Interviewer: A phenylalanine sits among acidic residues at the start of a helix in our target, a bacterial acyl carrier protein. The binder is a 72-residue helical minibinder.

The target sequence: MPRLKEKKIMREKIISILSELRPEFDFSEPVNFIEEGMLDSFDIVTLVDTLDTEYDIVIDGIDIIPENFDSLDSIVRLLQKNGVNE

The starting binder: SDEEKIFRLTRDALELILQWLAQGMSVDYLERALERHEDVAEDMKDSDDEDVKELFEMAEEVREKLKEKRNQ

In silico complex, binder last:
Amino acid sequence: MPRLKEKKIMREKIISILSELRPEFDFSEPVNFIEEGMLDSFDIVTLVDTLDTEYDIVIDGIDIIPENFDSLDSIVRLLQKNGVNE
Amino acid sequence: SDEEKIFRLTRDALELILQWLAQGMSVDYLERALERHEDVAEDMKDSDDEDVKELFEMAEEVREKLKEKRNQ
């Protein structure tokens, strides 16, 4: 089961990935990434490919929906659904 | 290769645009990704590869669907 420290490490890794993808935005801000236009559909497919590679998982296409990518917490929960503990 | 990865991600992005359009995502949001497809695929636009030609045909179909939705 994930601990708070492990979730903090996962959030920091996700921020790093997002910042390489879109360096013009600050993904540590508590905003909706989709509504703010910080991630478009091309960013989402690139992010999924990166996450699949980084964590050695396969995110199911049925889960590639806006609600799963609109915040750090949403992305963390998506990774946890796919068996990622850190 | 980088070209194969760009091709796959571009195709996946075009498919995602259609999926999210059917789910009610705004045309304004989805058009940003379509514009980036054109920028990313610039190096492949003159290809004789049939799969690449189909990709650009798919992008045109996506553009027409977004235009139709905007006019509703």

How do they meet?

Designer: That phenylalanine is the target's Phe42. The binder's first helix runs along the target's Val45, Asp49 and Ile64, while its second lies over the target's Leu39, Asp40 and Phe42. Every structure and change in binding here is a computed prediction, not a measurement. Each variant is compared with its parent, the best design so far.

Interviewer: What happens with D12I and R32F? The binder's Asp12, in helix one, touches the target's Val45, and its Arg32, in helix two, grazes the target's Gly37 and Asp40.

Designer: This variant is a much poorer predicted binder. The binder shifts, its Ile12 meets the target's Ile64, and its Phe32 finds no lasting partner. The isoleucine may draw the helix toward a different hydrophobic patch, but the two substitutions can't be separated.

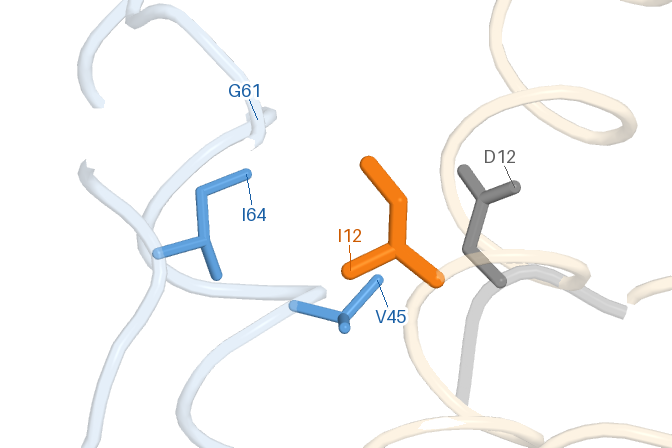
D12I near the target's Val45, Gly61 and Ile64, with the old side chain gray, the new one orange and target residues blue. Here and below, any dashes link polar atoms that lie close in one sampled model; the description keeps to bonds found in a majority of the models.

Interviewer: And L9M? That first-helix leucine rests against the target's Asp49.

Designer: The modelled interaction gets far weaker. Methionine reaches the target's Val45 and Thr46, while the binder's Arg8 loses its salt bridge to Asp49 and its Leu16 leaves Val45. Perhaps the longer side chain disturbs how its neighbours sit.

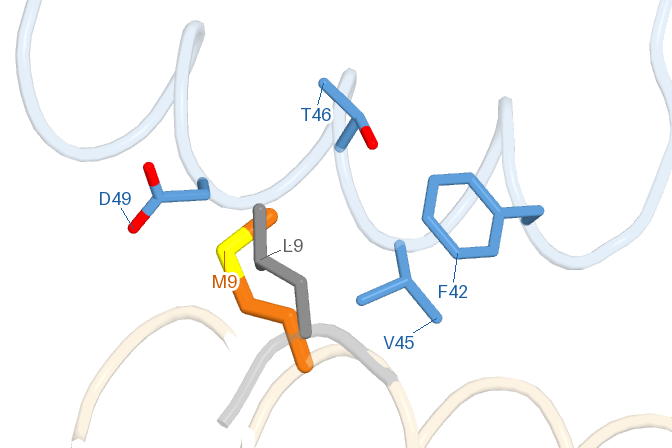
L9M beside the target's Phe42, Val45, Thr46 and Asp49.

Interviewer: What about Y29V with R32L, in helix two? The tyrosine touches the target's Ile34, Leu39 and Asp40 and hydrogen bonds to the Leu39 backbone, whereas the arginine only skims the surface.

Designer: Together they are predicted to impair binding severely. Valine just brushes the target's Ile34 and Glu35, and leucine makes no stable contact. Losing the tyrosine's reach and hydrogen bond is a plausible cause, though R32L may contribute.

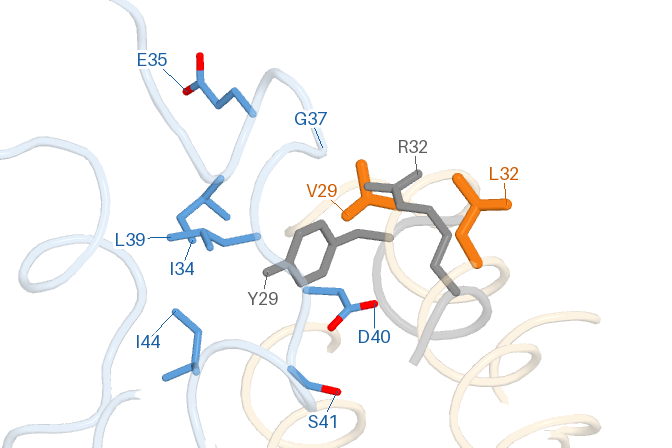
Y29V and R32L with the target's Ile34, Glu35, Leu39 and Asp40.

Interviewer: How does A33E fare? This second-helix alanine lies against the target's Asp40 and Ser41.

Designer: It gives a far poorer predicted binder. The glutamate hydrogen bonds to the side chain and backbone of Ser41, but the binder's Lys5 and Arg8 both lose their salt bridges to the target's Asp49. Making room for a larger, charged residue seems to cost contacts elsewhere.

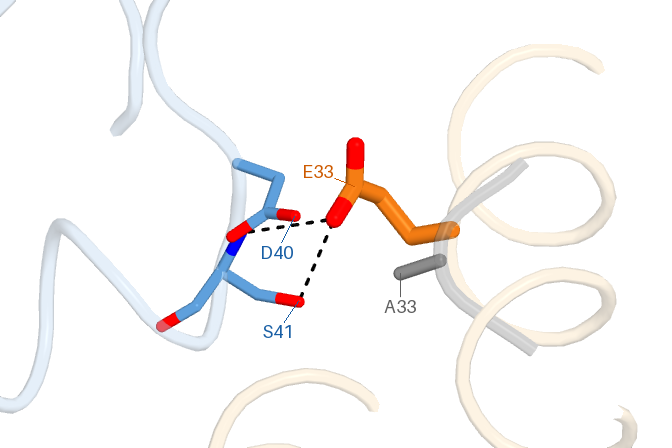
A33E by the target's Asp40 and Ser41, with the old binder laid onto the new pose.

Interviewer: Consider R36P. The binder's Arg36 touches the target's Phe42 and forms salt bridges with its Asp40 and Asp43, though near the like charge of its Arg22.

Designer: The modelled interaction becomes much weaker, and the binder can no longer be placed reliably. Proline removes the positive charge and lacks the backbone hydrogen that a helix uses for bonding. Either could be responsible.

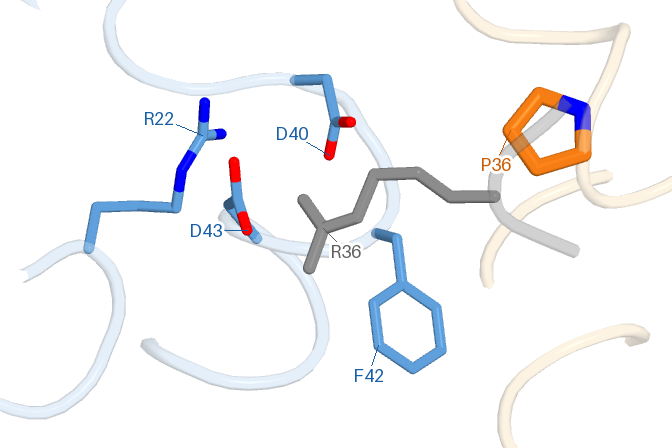
R36P with the target's Arg22, Asp40, Phe42 and Asp43.

Interviewer: What does D12K do, back at the aspartate touching the target's Val45?

Designer: It is predicted to improve binding, so this variant becomes the parent. Lysine still touches Val45, the binder's Thr10 and Ala33 now meet the target's Phe42, and its Ile17 meets the target's Ser41. Trading a negative charge for a positive one probably suits this acidic target, although the lysine forms no salt bridge.

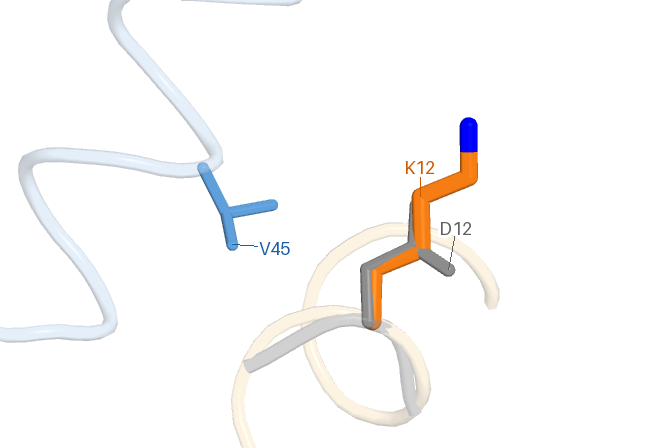
D12K next to the target's Val45.

Interviewer: Take W20I with M25F. The binder's Trp20, in helix one, lies against the target's Ile44, Ile64, Ile65 and Pro66 and hydrogen bonds to the Ile64 backbone. Met25, in the binder's loop, also touches Pro66.

Designer: That is a much poorer predicted binder, with no dependable placement on the target. Isoleucine has neither the broad ring nor its hydrogen bond donor, which may explain it, but M25F could share the blame.

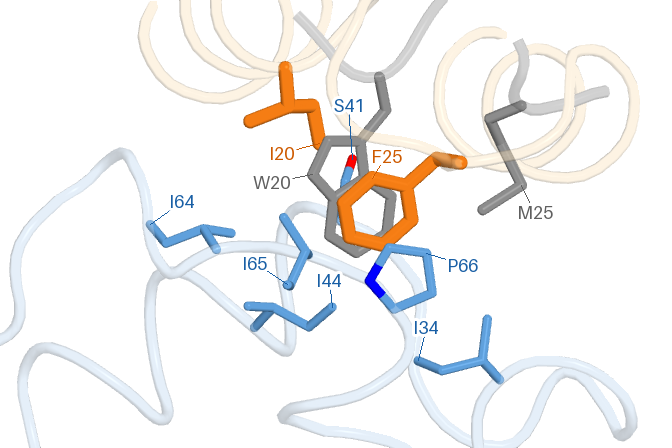
W20I and M25F with the target's Ile44, Ile64, Ile65 and Pro66.

Interviewer: And F7I with L9K, in helix one? The phenylalanine has no regular partner on the target, and the leucine now touches the target's Val45 and Asp49.

Designer: The pair is predicted to impair binding greatly. Isoleucine stays off the target and lysine keeps both neighbours, but the binder's Ala13 and Leu16 lose Val45. Lysine may be less suited than leucine to this hydrophobic contact, or F7I may unsettle the binder's own fold.

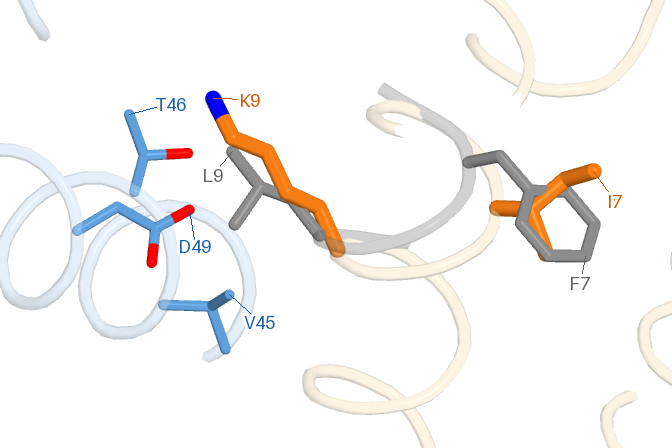
L9K and F7I with the target's Val45, Thr46 and Asp49.

Interviewer: What does A33E do in this parent, where the alanine touches the target's Asp40 and Phe42?

Designer: Again the modelled interaction gets far weaker. Glutamate makes the same hydrogen bonds to the target's Ser41 and sits near the negative charge of Asp40. Both A33E variants suggest that those bonds don't repay the cost of a bulky acid here.

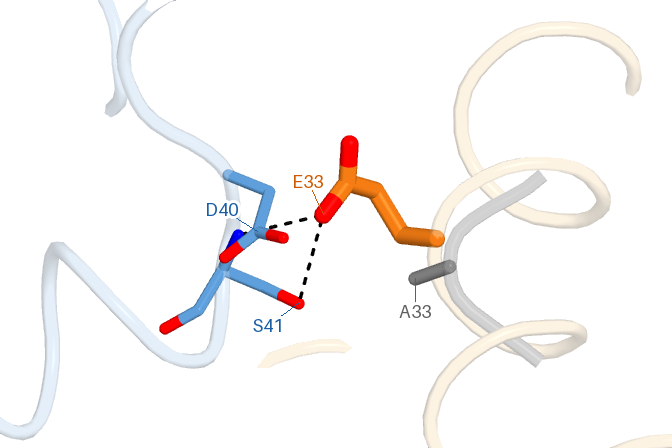
A33E near the target's Asp40 and Ser41, with the old binder superimposed on the new pose.

Interviewer: Suppose L9K comes with M25Y, replacing the leucine against the target's Val45 and Asp49 and the methionine against its Pro66?

Designer: The result is a poorer predicted binder. Lysine retains only Val45, while tyrosine keeps Pro66 and hydrogen bonds to the target's Glu67. The drop is smaller than with F7I and L9K, possibly because of that bond or because the binder keeps Phe7.

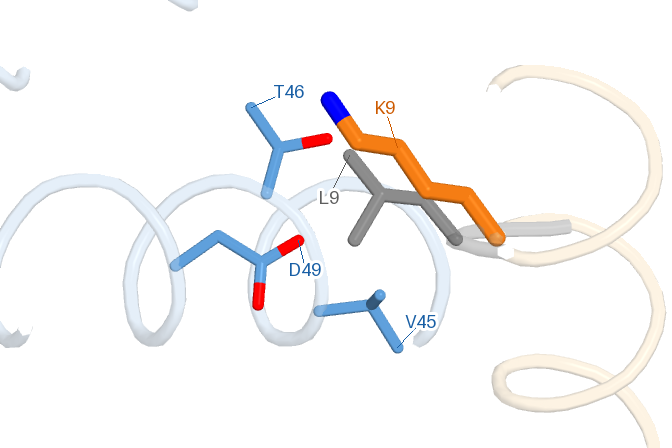
L9K alongside the target's Val45, Thr46 and Asp49.

Interviewer: What about S26D? That serine is in the binder's loop, with no consistent target contact.

Designer: It is predicted to impair binding sharply. The aspartate also stays clear of the target, yet the binder's Thr10 and Ala33 lose the target's Phe42 as its Val40 gains it. The contacts don't explain so large a drop, though extra negative charge near an acidic target might.

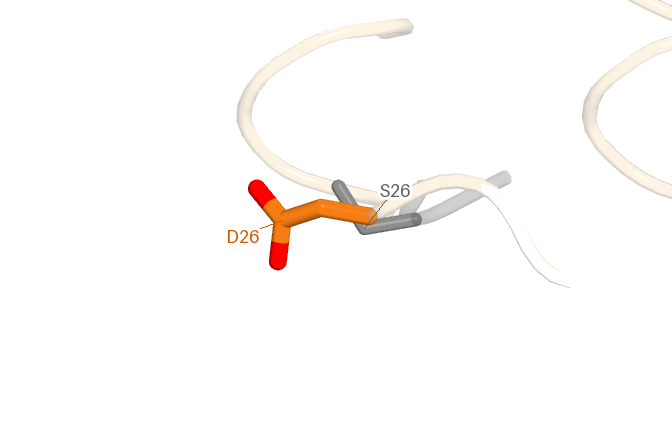
S26D, with no target residue close enough to be drawn.

Interviewer: And Q19A with H37Q? The binder's Gln19, in helix one, hydrogen bonds to the target's Ile64 backbone, and its His37, in helix two, touches the target's Phe42.

Designer: The modelled interaction gets weaker. Alanine loses touch with the target, while the new glutamine still meets Phe42. The missing hydrogen bond is a likely cost, but neither substitution appears alone.

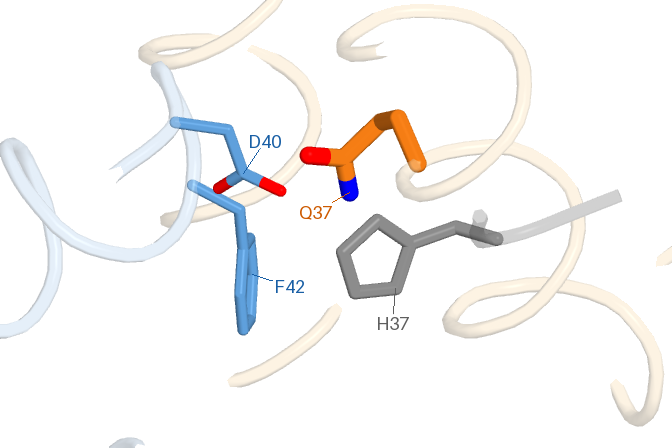
H37Q with the target's Asp40 and Phe42.

Interviewer: How does W20M fare by itself, replacing the ring that spans the target's Ile44 and Ile64 through Pro66?

Designer: It makes a far poorer predicted binder. The binder repositions, methionine ends up against the target's Ile34 and Asp40, and the tryptophan's hydrogen bond is gone. This suggests that the ring sets the binder's placement in a way a flexible hydrophobic chain cannot.

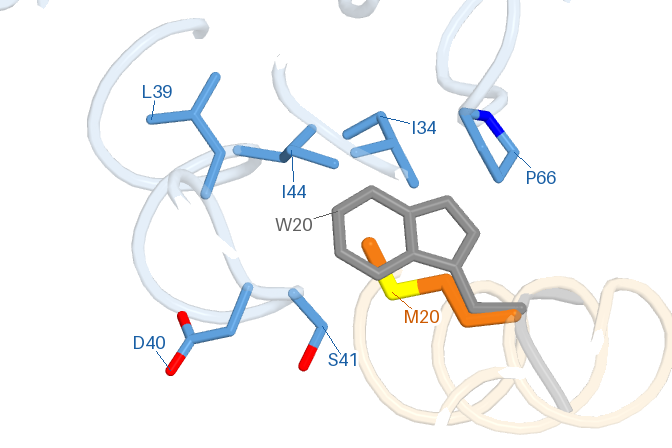
W20M with the target's Ile34, Asp40, Ile44 and Pro66, the old binder overlaid on the new pose.

Interviewer: What of L9N with A33V? The leucine contacts the target's Val45 and Asp49, and the alanine its Asp40 and Phe42.

Designer: They are predicted to impair binding heavily. Asparagine keeps Val45 and hydrogen bonds to Asp49, and valine keeps the alanine's partners, but the binder's Lys5 loses its salt bridge to Asp49. Added polarity at position 9 or added bulk at 33 could be the cause.

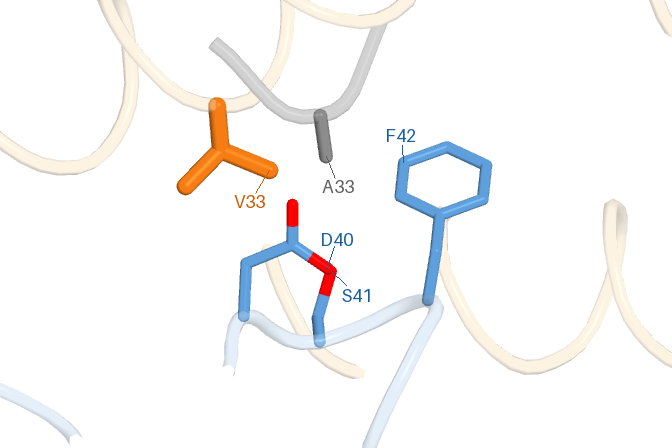
A33V beside the target's Asp40, Ser41 and Phe42.

Interviewer: And Y29F? In this parent, the tyrosine touches the target's Ile34 and hydrogen bonds to its Leu39 backbone.

Designer: The modelled interaction is much weaker. Phenylalanine still touches Ile34 but cannot make the hydrogen bond. Since only the hydroxyl is removed, that bond probably matters, which also fits the variant containing Y29V.

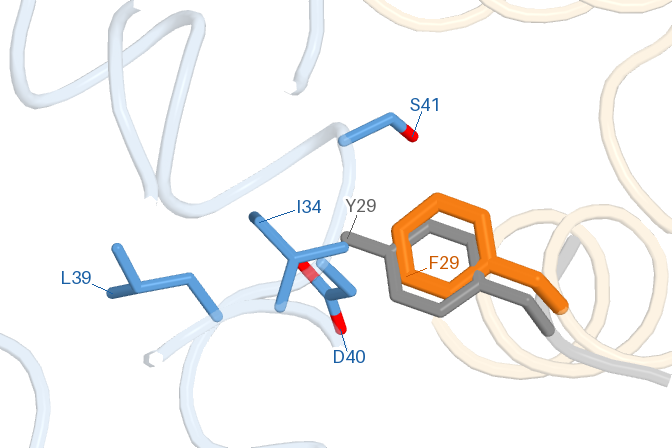
Y29F with the target's Ile34, Leu39, Asp40 and Ser41.

Interviewer: What happens with H37L and V40I, in helix two? The histidine touches the target's Phe42, while the valine has no lasting contact in this parent.

Designer: This is a better predicted binder, and it becomes the parent. Both new side chains rest against Phe42, as does the binder's Leu9, although its Lys5 loses the salt bridge to the target's Asp49. A more hydrophobic cradle for the ring is the likely reason, and the credit belongs to the pair.

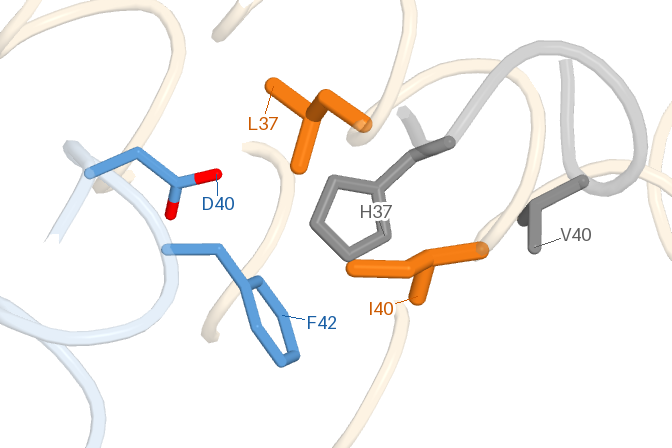
H37L and V40I with the target's Asp40 and Phe42.

Interviewer: And R8A? That first-helix arginine forms a salt bridge with the target's Asp49.

Designer: Predicted binding is essentially unchanged, so the parent stays. Alanine makes no stable contact, and the binder's Leu9 also leaves Asp49. The bridge apparently adds little here, as is common for charge pairs exposed to water.

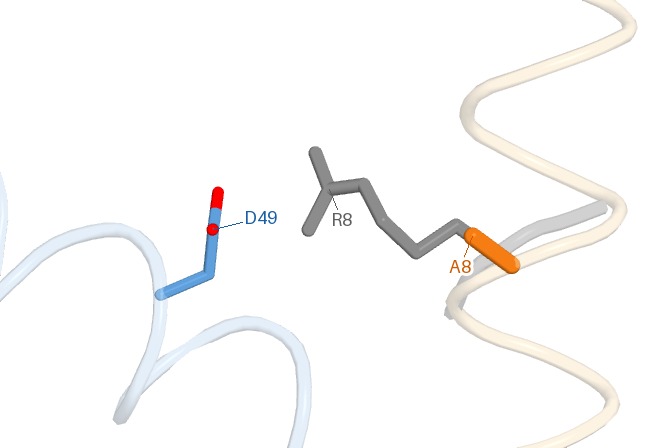
R8A near the target's Asp49.

Interviewer: Which design comes out best overall?

Designer: The one carrying D12K, H37L and V40I. It is a far better predicted binder than the start, and its interface is modelled with confidence.

Its sequence: SDEEKIFRLTRKALELILQWLAQGMSVDYLERALERLEDIAEDMKDSDDEDVKELFEMAEEVREKLKEKRNQ

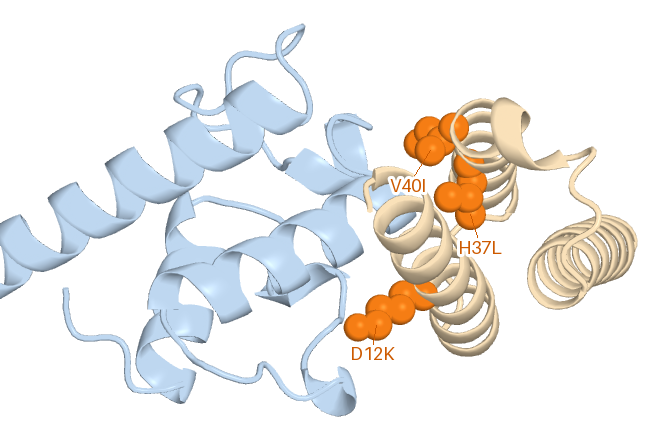
The whole final complex, with the target pale blue, the binder pale orange and side chains that differ from the start as orange spheres.

Interviewer: So what does this target want from a binder?

Designer: The predictions favor hydrophobic side chains around the target's Phe42, supplied by the binder's Leu9, Ala13, Leu37 and Ile40, with its Leu16 covering the target's Ile44, Val45 and Ile64. They also favor aromatic residues that hydrogen bond to the target's backbone: tryptophan at binder position 20 for Ile64, and tyrosine at 29 for Leu39. Lysine is preferred to aspartate at 12. The binder's Gln19 and Arg36 look worth keeping, on less direct evidence, while its Arg8 seems dispensable.

The predictions argue against acids at binder positions 26 and 33, proline at 36, and replacing the binder's Leu9, Trp20 or Tyr29. They also suggest that a new hydrogen bond is a poor trade when it disturbs the contacts already in place.